The target was a Streptomyces protein of the peptidase inhibitor I36 family, possibly just one domain of it. Its site combined strands carrying Y, W and R side chains with loops rich in small polar residues. All structures and binding outcomes here were computed, not measured.

Target sequence: MRKIPALLTTLALAGLGAAVPATTAQAAATCSDNYTSAQSGYMYAYDGTYCENHIGNSASWDSDWGNSSGPFQGNDTNRASSILNKGNNYEVQFFNGTGQDWAGGHICLSRNEAYASDLSDNYFHNGVSANNAISSHRWVSAGSCDSWAT

The starting design, a 72-residue minibinder and the first lead: DLLEELLAVIRDNMDFPLSAEQFEEFARLARARDVAALRRMRDALTDPKDRRVYAHALHGIVEIIEDERARQ

## Design 1: I64V

Binder I64, in helix 4, grazed target W61 and Q100. Against the current lead, I64V was predicted to bind worse. The valine packed on W61, so the contacts did not explain the drop.

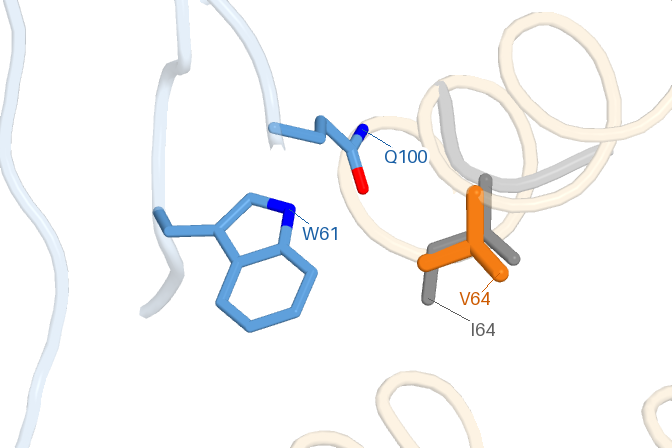
I64V near target W61 and Q100, with the old side chain gray, the new one orange and target residues blue. Throughout, dashed lines are the polar contacts of just the one model drawn; the text counts only contacts that most of the models share.

## Design 2: E5K

Binder E5, in helix 1, lay against target W61. With E5K, the binder was predicted to bind less readily. The lysine found no stable partner, the pose shifted, and binder L2 left W61. Reversing the charge may have been unfavorable near target R138.

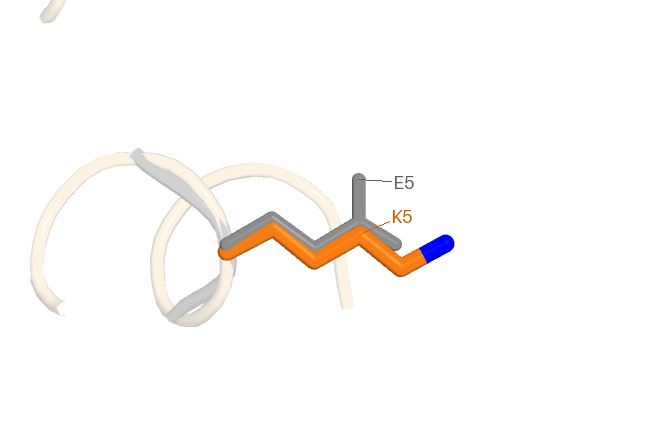
E5K, with the old binder overlaid on the new pose and no target residue close enough to draw.

## Design 3: L6Y, R52N, D67H

Binder L6 packed on target W61, while binder R52 brushed target Q39 and Y42, and binder D67 brushed target Q100. The computed outcome was a loss of binding. The tyrosine reached S60 as well as W61 on the target, and the histidine rested on Q100. These added contacts did not account for the loss, and no single mutation could be blamed.

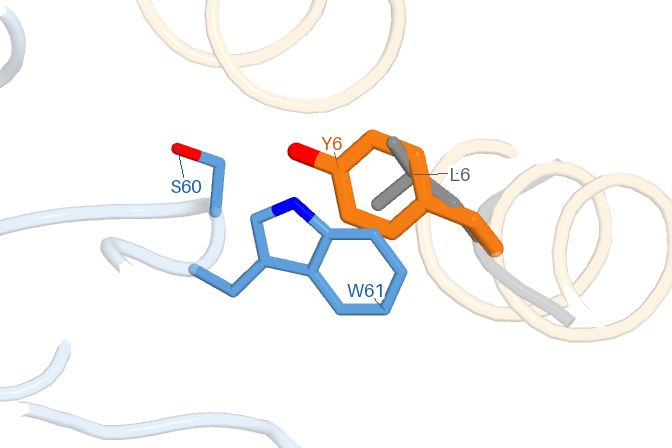
L6Y beside target S60 and W61.

## Design 4: H56Y

Binder H56, in helix 4, nestled among target Y42, S58, A59 and P71. It hydrogen-bonded to the A59 backbone, and its own backbone bonded to target S60. Predicted affinity after H56Y turned out far lower, with no reliable placement. Tyrosine was probably too long for this niche and could not reproduce the imidazole's hydrogen bond.

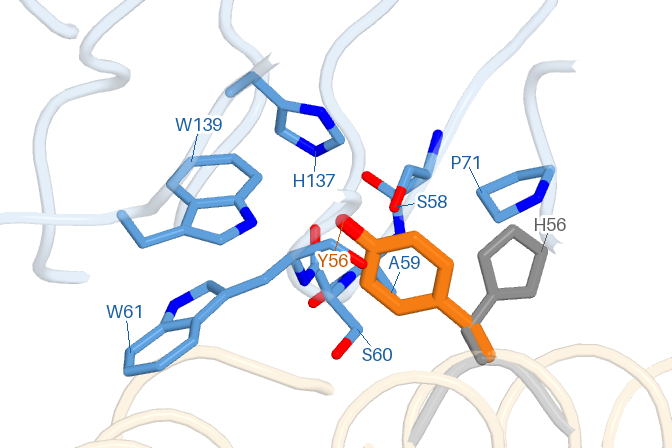
H56Y overlaid on the earlier pose, among target S58, A59, S60, W61 and P71.

## Design 5: V9I, D12N, N13P

In helix 1, binder V9 and N13 sat on target Y90 and W139. N13 also hydrogen-bonded to the target backbone from N88 to Y90, and binder D12's backbone bonded to target N89. Swapping in all three gave a much weaker predicted binder with no dependable pose. Proline, lacking asparagine's amide, was a plausible cause, though it was not tested alone.

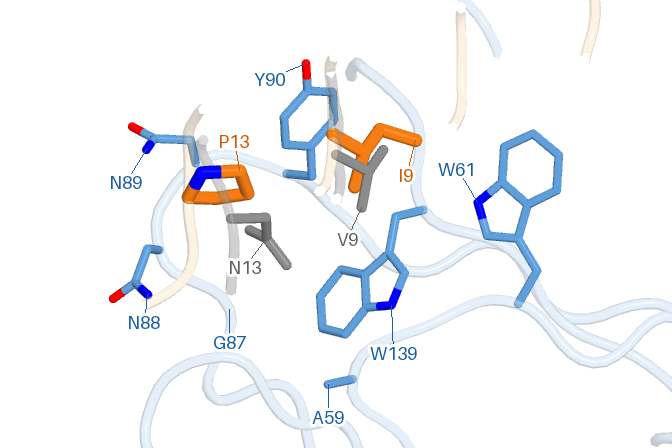
N13P and V9I overlaid on the earlier pose, near target N88, N89, Y90 and W139.

## Design 6: D15H

Binder D15, in the loop after helix 1, hydrogen-bonded to target S40 and N88. D15H was predicted to be far worse than the current lead and could not be placed with confidence. A ring likely could not meet these partners as a short polar side chain did.

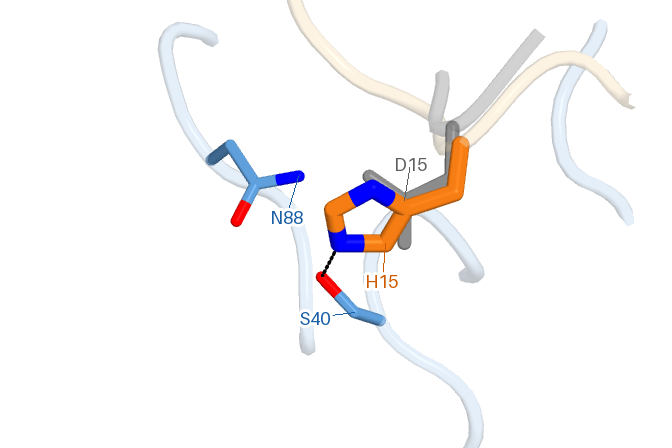
D15H beside target S40 and N88.

## Design 7: H59S

Binder H59, in helix 4, hydrogen-bonded to target S69 and covered target G70 and P71. With H59S, the modelled binder bound far less readily. Serine only skimmed G70 and P71, and binder H56 lost its bond to the target A59 backbone. Serine was probably too short to reach across this loop.

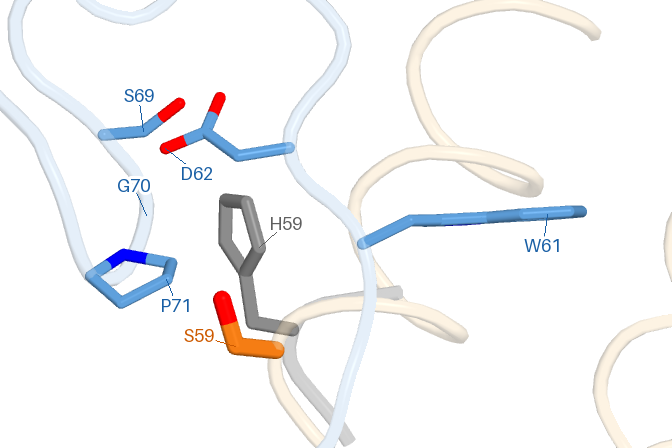
H59S near target S69, G70 and P71.

## Design 8: H59A

Alanine next replaced the same histidine, which spanned target S69 to P71. The predicted outcome was a large loss of binding, with no trustworthy pose. Together with serine, this suggested that the position needed the ring's size and reach.

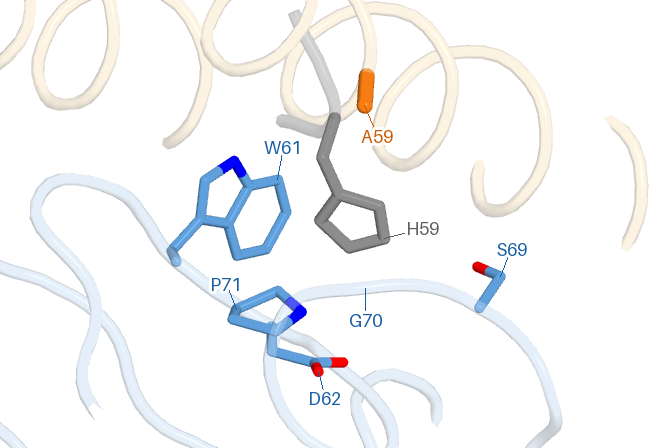
H59A near target S69, G70 and P71.

## Design 9: E63Q

Binder E63, in helix 4, hydrogen-bonded to target S63 and, through its own backbone, to target Q100. It also sat near the like charge of target D62. Computed affinity after E63Q came out far lower. The binder adopted a different pose, with the glutamine at target E113 and Y115. The carboxylate's bonds to S63 apparently outweighed any repulsion from D62.

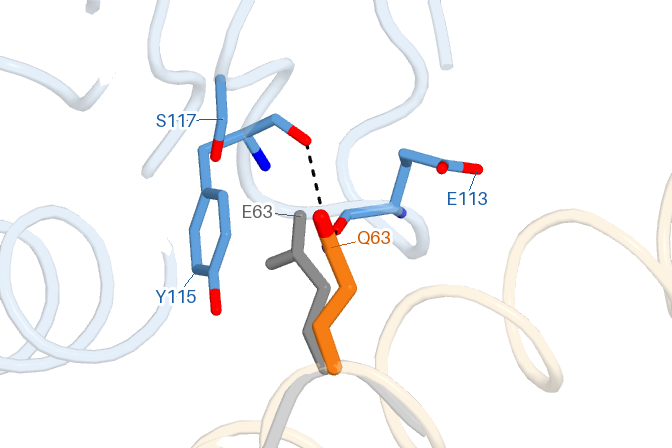
E63Q near target E113, Y115 and S117, with the old binder overlaid on the new pose.

## Design 10: D12K

Binder D12 bonded to target N89 through its backbone. Swapping in D12K left a much weaker predicted binder. The lysine made no lasting contact, and binder H59 lost its bond to target S69. A backbone contact did not explain this sensitivity, though charge may have mattered.

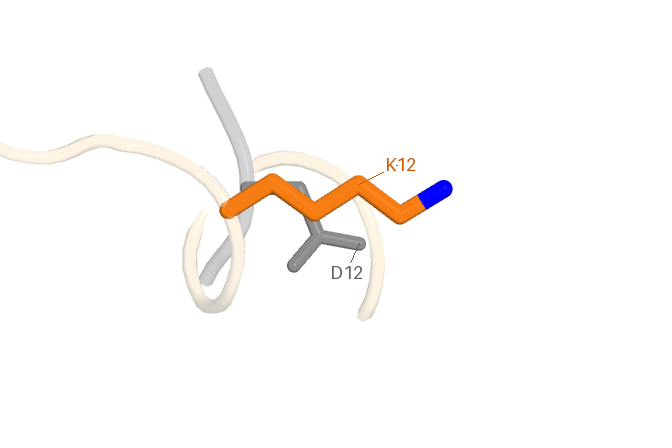
D12K, with the old binder overlaid on the new pose and no target residue close enough to draw.

## Design 11: A8P, D15N, V53L

Binder A8 grazed target Y90, binder D15 bonded to target S40 and N88, and binder V53 packed on target Y42. This design was predicted to bind better and became the current lead.

The proline still only grazed Y90. The asparagine kept both partners and added a bond to the S40 backbone, plausibly because an amide can donate hydrogen bonds as well as accept them. The leucine stayed on Y42, and binder L2 and E63 gained contacts with target Q100. None of the three could be credited individually.

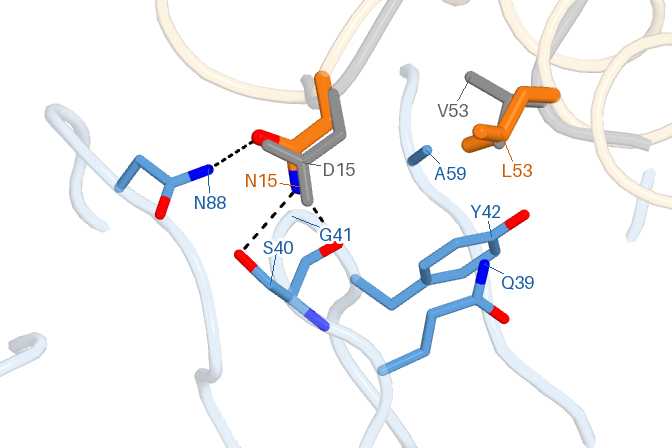
D15N and V53L near target S40, Y42 and N88.

## Design 12: L53Q

The newly installed binder L53 rested on target Y42. With L53Q, the binder was expected to bind less readily. Glutamine only brushed target Q39 and Y42, and binder M14 and H59 lost contacts too. The aromatic ring seemed to prefer a hydrophobic partner.

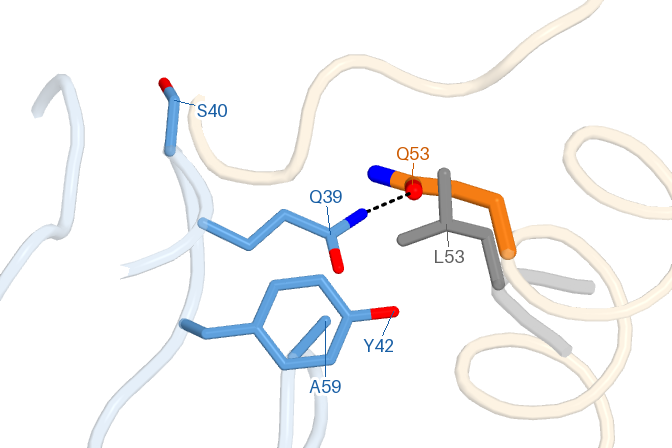
L53Q near target Q39 and Y42.

## Design 13: K49F, L53I, E63L

Binder K49 skimmed target Q39, binder L53 packed on target Y42, and binder E63 bonded to target S63 and Q100. The modelled outcome was a large loss of binding, without a credible pose. Leucine could not make the glutamate's side-chain hydrogen bonds, a likely cause, although the other mutations may have contributed.

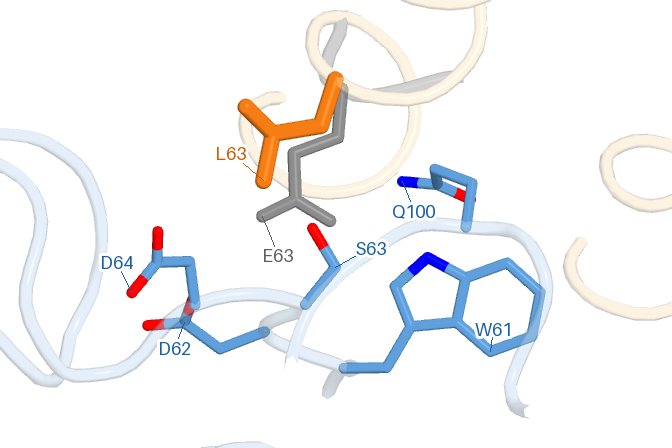
E63L overlaid on the earlier pose, near target D62, S63 and Q100.

## Design 14: K49E, E63A, D67N

Binder K49 lay at the edge of target Q39, binder E63 held target S63 and Q100, and binder D67 now packed on Q100. Predicted affinity turned out far lower. None of the new residues kept a stable contact, the pose moved, and binder N15 lost its bonds to target S40 and N88. Removing the glutamate was again a suspect, though not isolated.

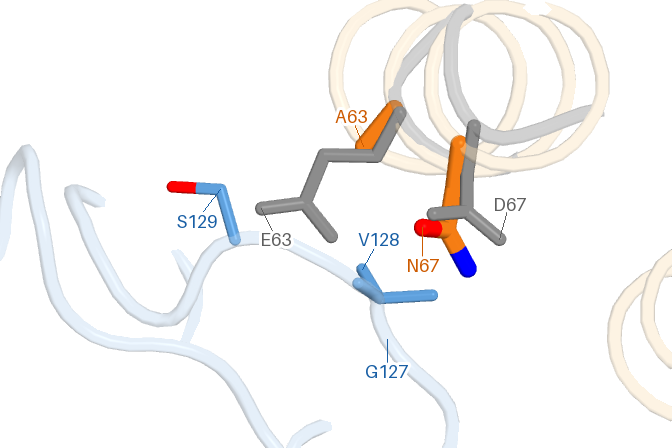
E63A and D67N near target G127, V128 and S129, with the old binder overlaid on the new pose.

## Design 15: R52E

Binder R52, in helix 4, only brushed target Y42. Swapping in R52E gave a stronger predicted binder, which became the current lead. The glutamate lightly touched target Y42 and N57, while binder H59 lost contacts with target D62 and the G70 backbone. The contacts did not explain the gain, which may have been electrostatic.

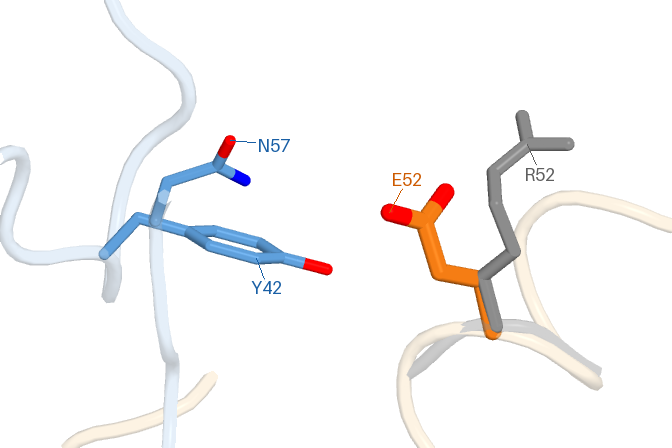
R52E near target Y42 and N57.

## Design 16: L2S, N13Y, H56T

Binder L2 packed on target W61 and Q100, binder N13 bonded along target N88 to Y90, and binder H56 filled the niche by target A59. The design was predicted to be far worse than the current lead, and no convincing pose emerged. Disturbing two hydrogen-bonding anchors while shrinking a hydrophobic contact was probably too much.

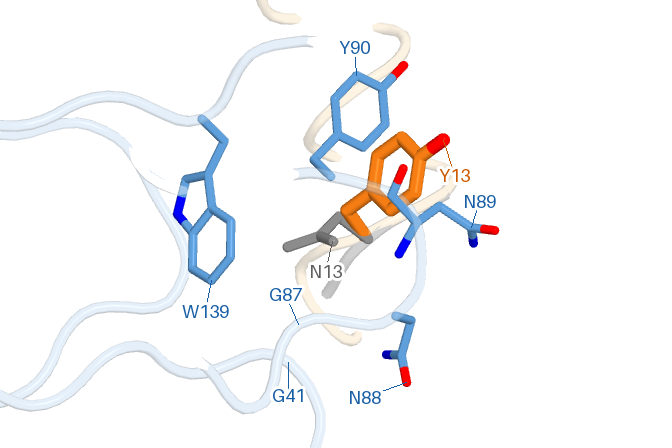
N13Y overlaid on the earlier pose, near target N88, N89, Y90 and W139.

## Design 17: L2T, E63D, D67P

Binder L2, E63 and D67 all contacted target Q100, with L2 also on target W61 and E63 on target S63. With these mutations, the modelled binder bound far less readily. The threonine kept W61 and the aspartate kept S63, but all three positions lost Q100, and binder E5 left W61. Shorter reach may have hurt, and proline may have distorted helix 4.

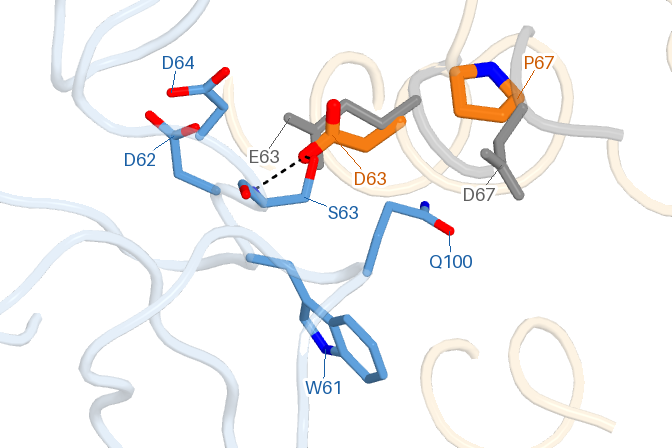
E63D and D67P near target D62, S63 and Q100.

## Design 18: L2E, V9Q, E63D

Binder L2 lay on target W61 and Q100, binder V9 on target Y90 and W139, and binder E63 bridged target S63 and Q100. The computed outcome was a loss of binding. The glutamine added hydrogen bonds to W61 and the W139 backbone, but binder positions 2, 63 and 67 again lost Q100. The new bonds apparently did not compensate, though the individual effects were unresolved.

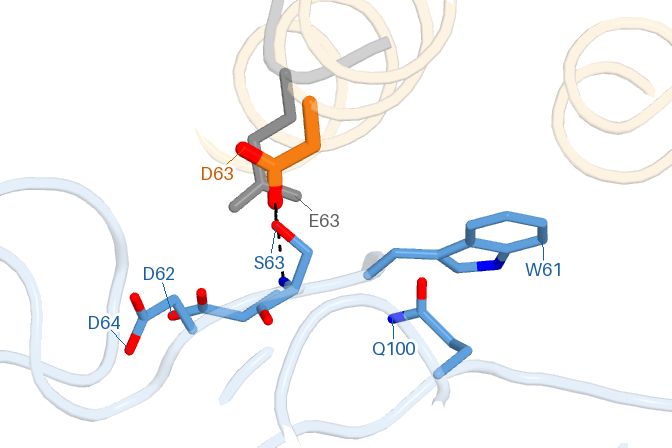
E63D near target D62, S63 and Q100.

## What the predictions favored

Design 15 was the best overall, carrying A8P, D15N, R52E and V53L. Its modelled interface was confident, and it was predicted to bind far better than the start.

Final sequence: DLLEELLPVIRDNMNFPLSAEQFEEFARLARARDVAALRRMRDALTDPKDRELYAHALHGIVEIIEDERARQ

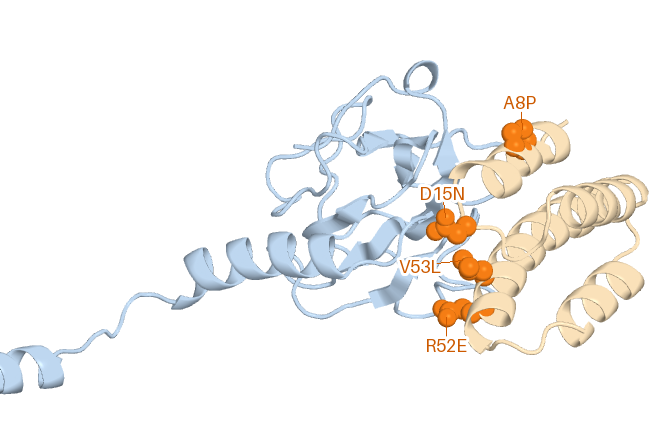
The final complex, with the target pale blue, the binder pale orange and the changed side chains as orange spheres.

Along the target's aromatic patch, the models favored hydrophobic binder residues: L2, L6 and I64 on target W61, and V9 on target Y90 and W139. Binder E5 also lay on W61 and formed a salt bridge with target R138. Target Y42 suited a hydrophobic residue at binder 53, with glutamate preferred to arginine at 52.

The polar anchors appeared to need exact size and reach. The predictions favored binder N13 against the target N88 to Y90 backbone, a short polar residue at binder 15 for target S40, binder H56 by target A59, and binder H59 over target S69 to P71. At binder 63 they favored glutamate, long enough to reach both S63 and Q100 on the target. They argued against lysine at binder 5 or 12, histidine at 15, replacing either interface histidine, and neutralizing E63 merely because target D62 lay nearby.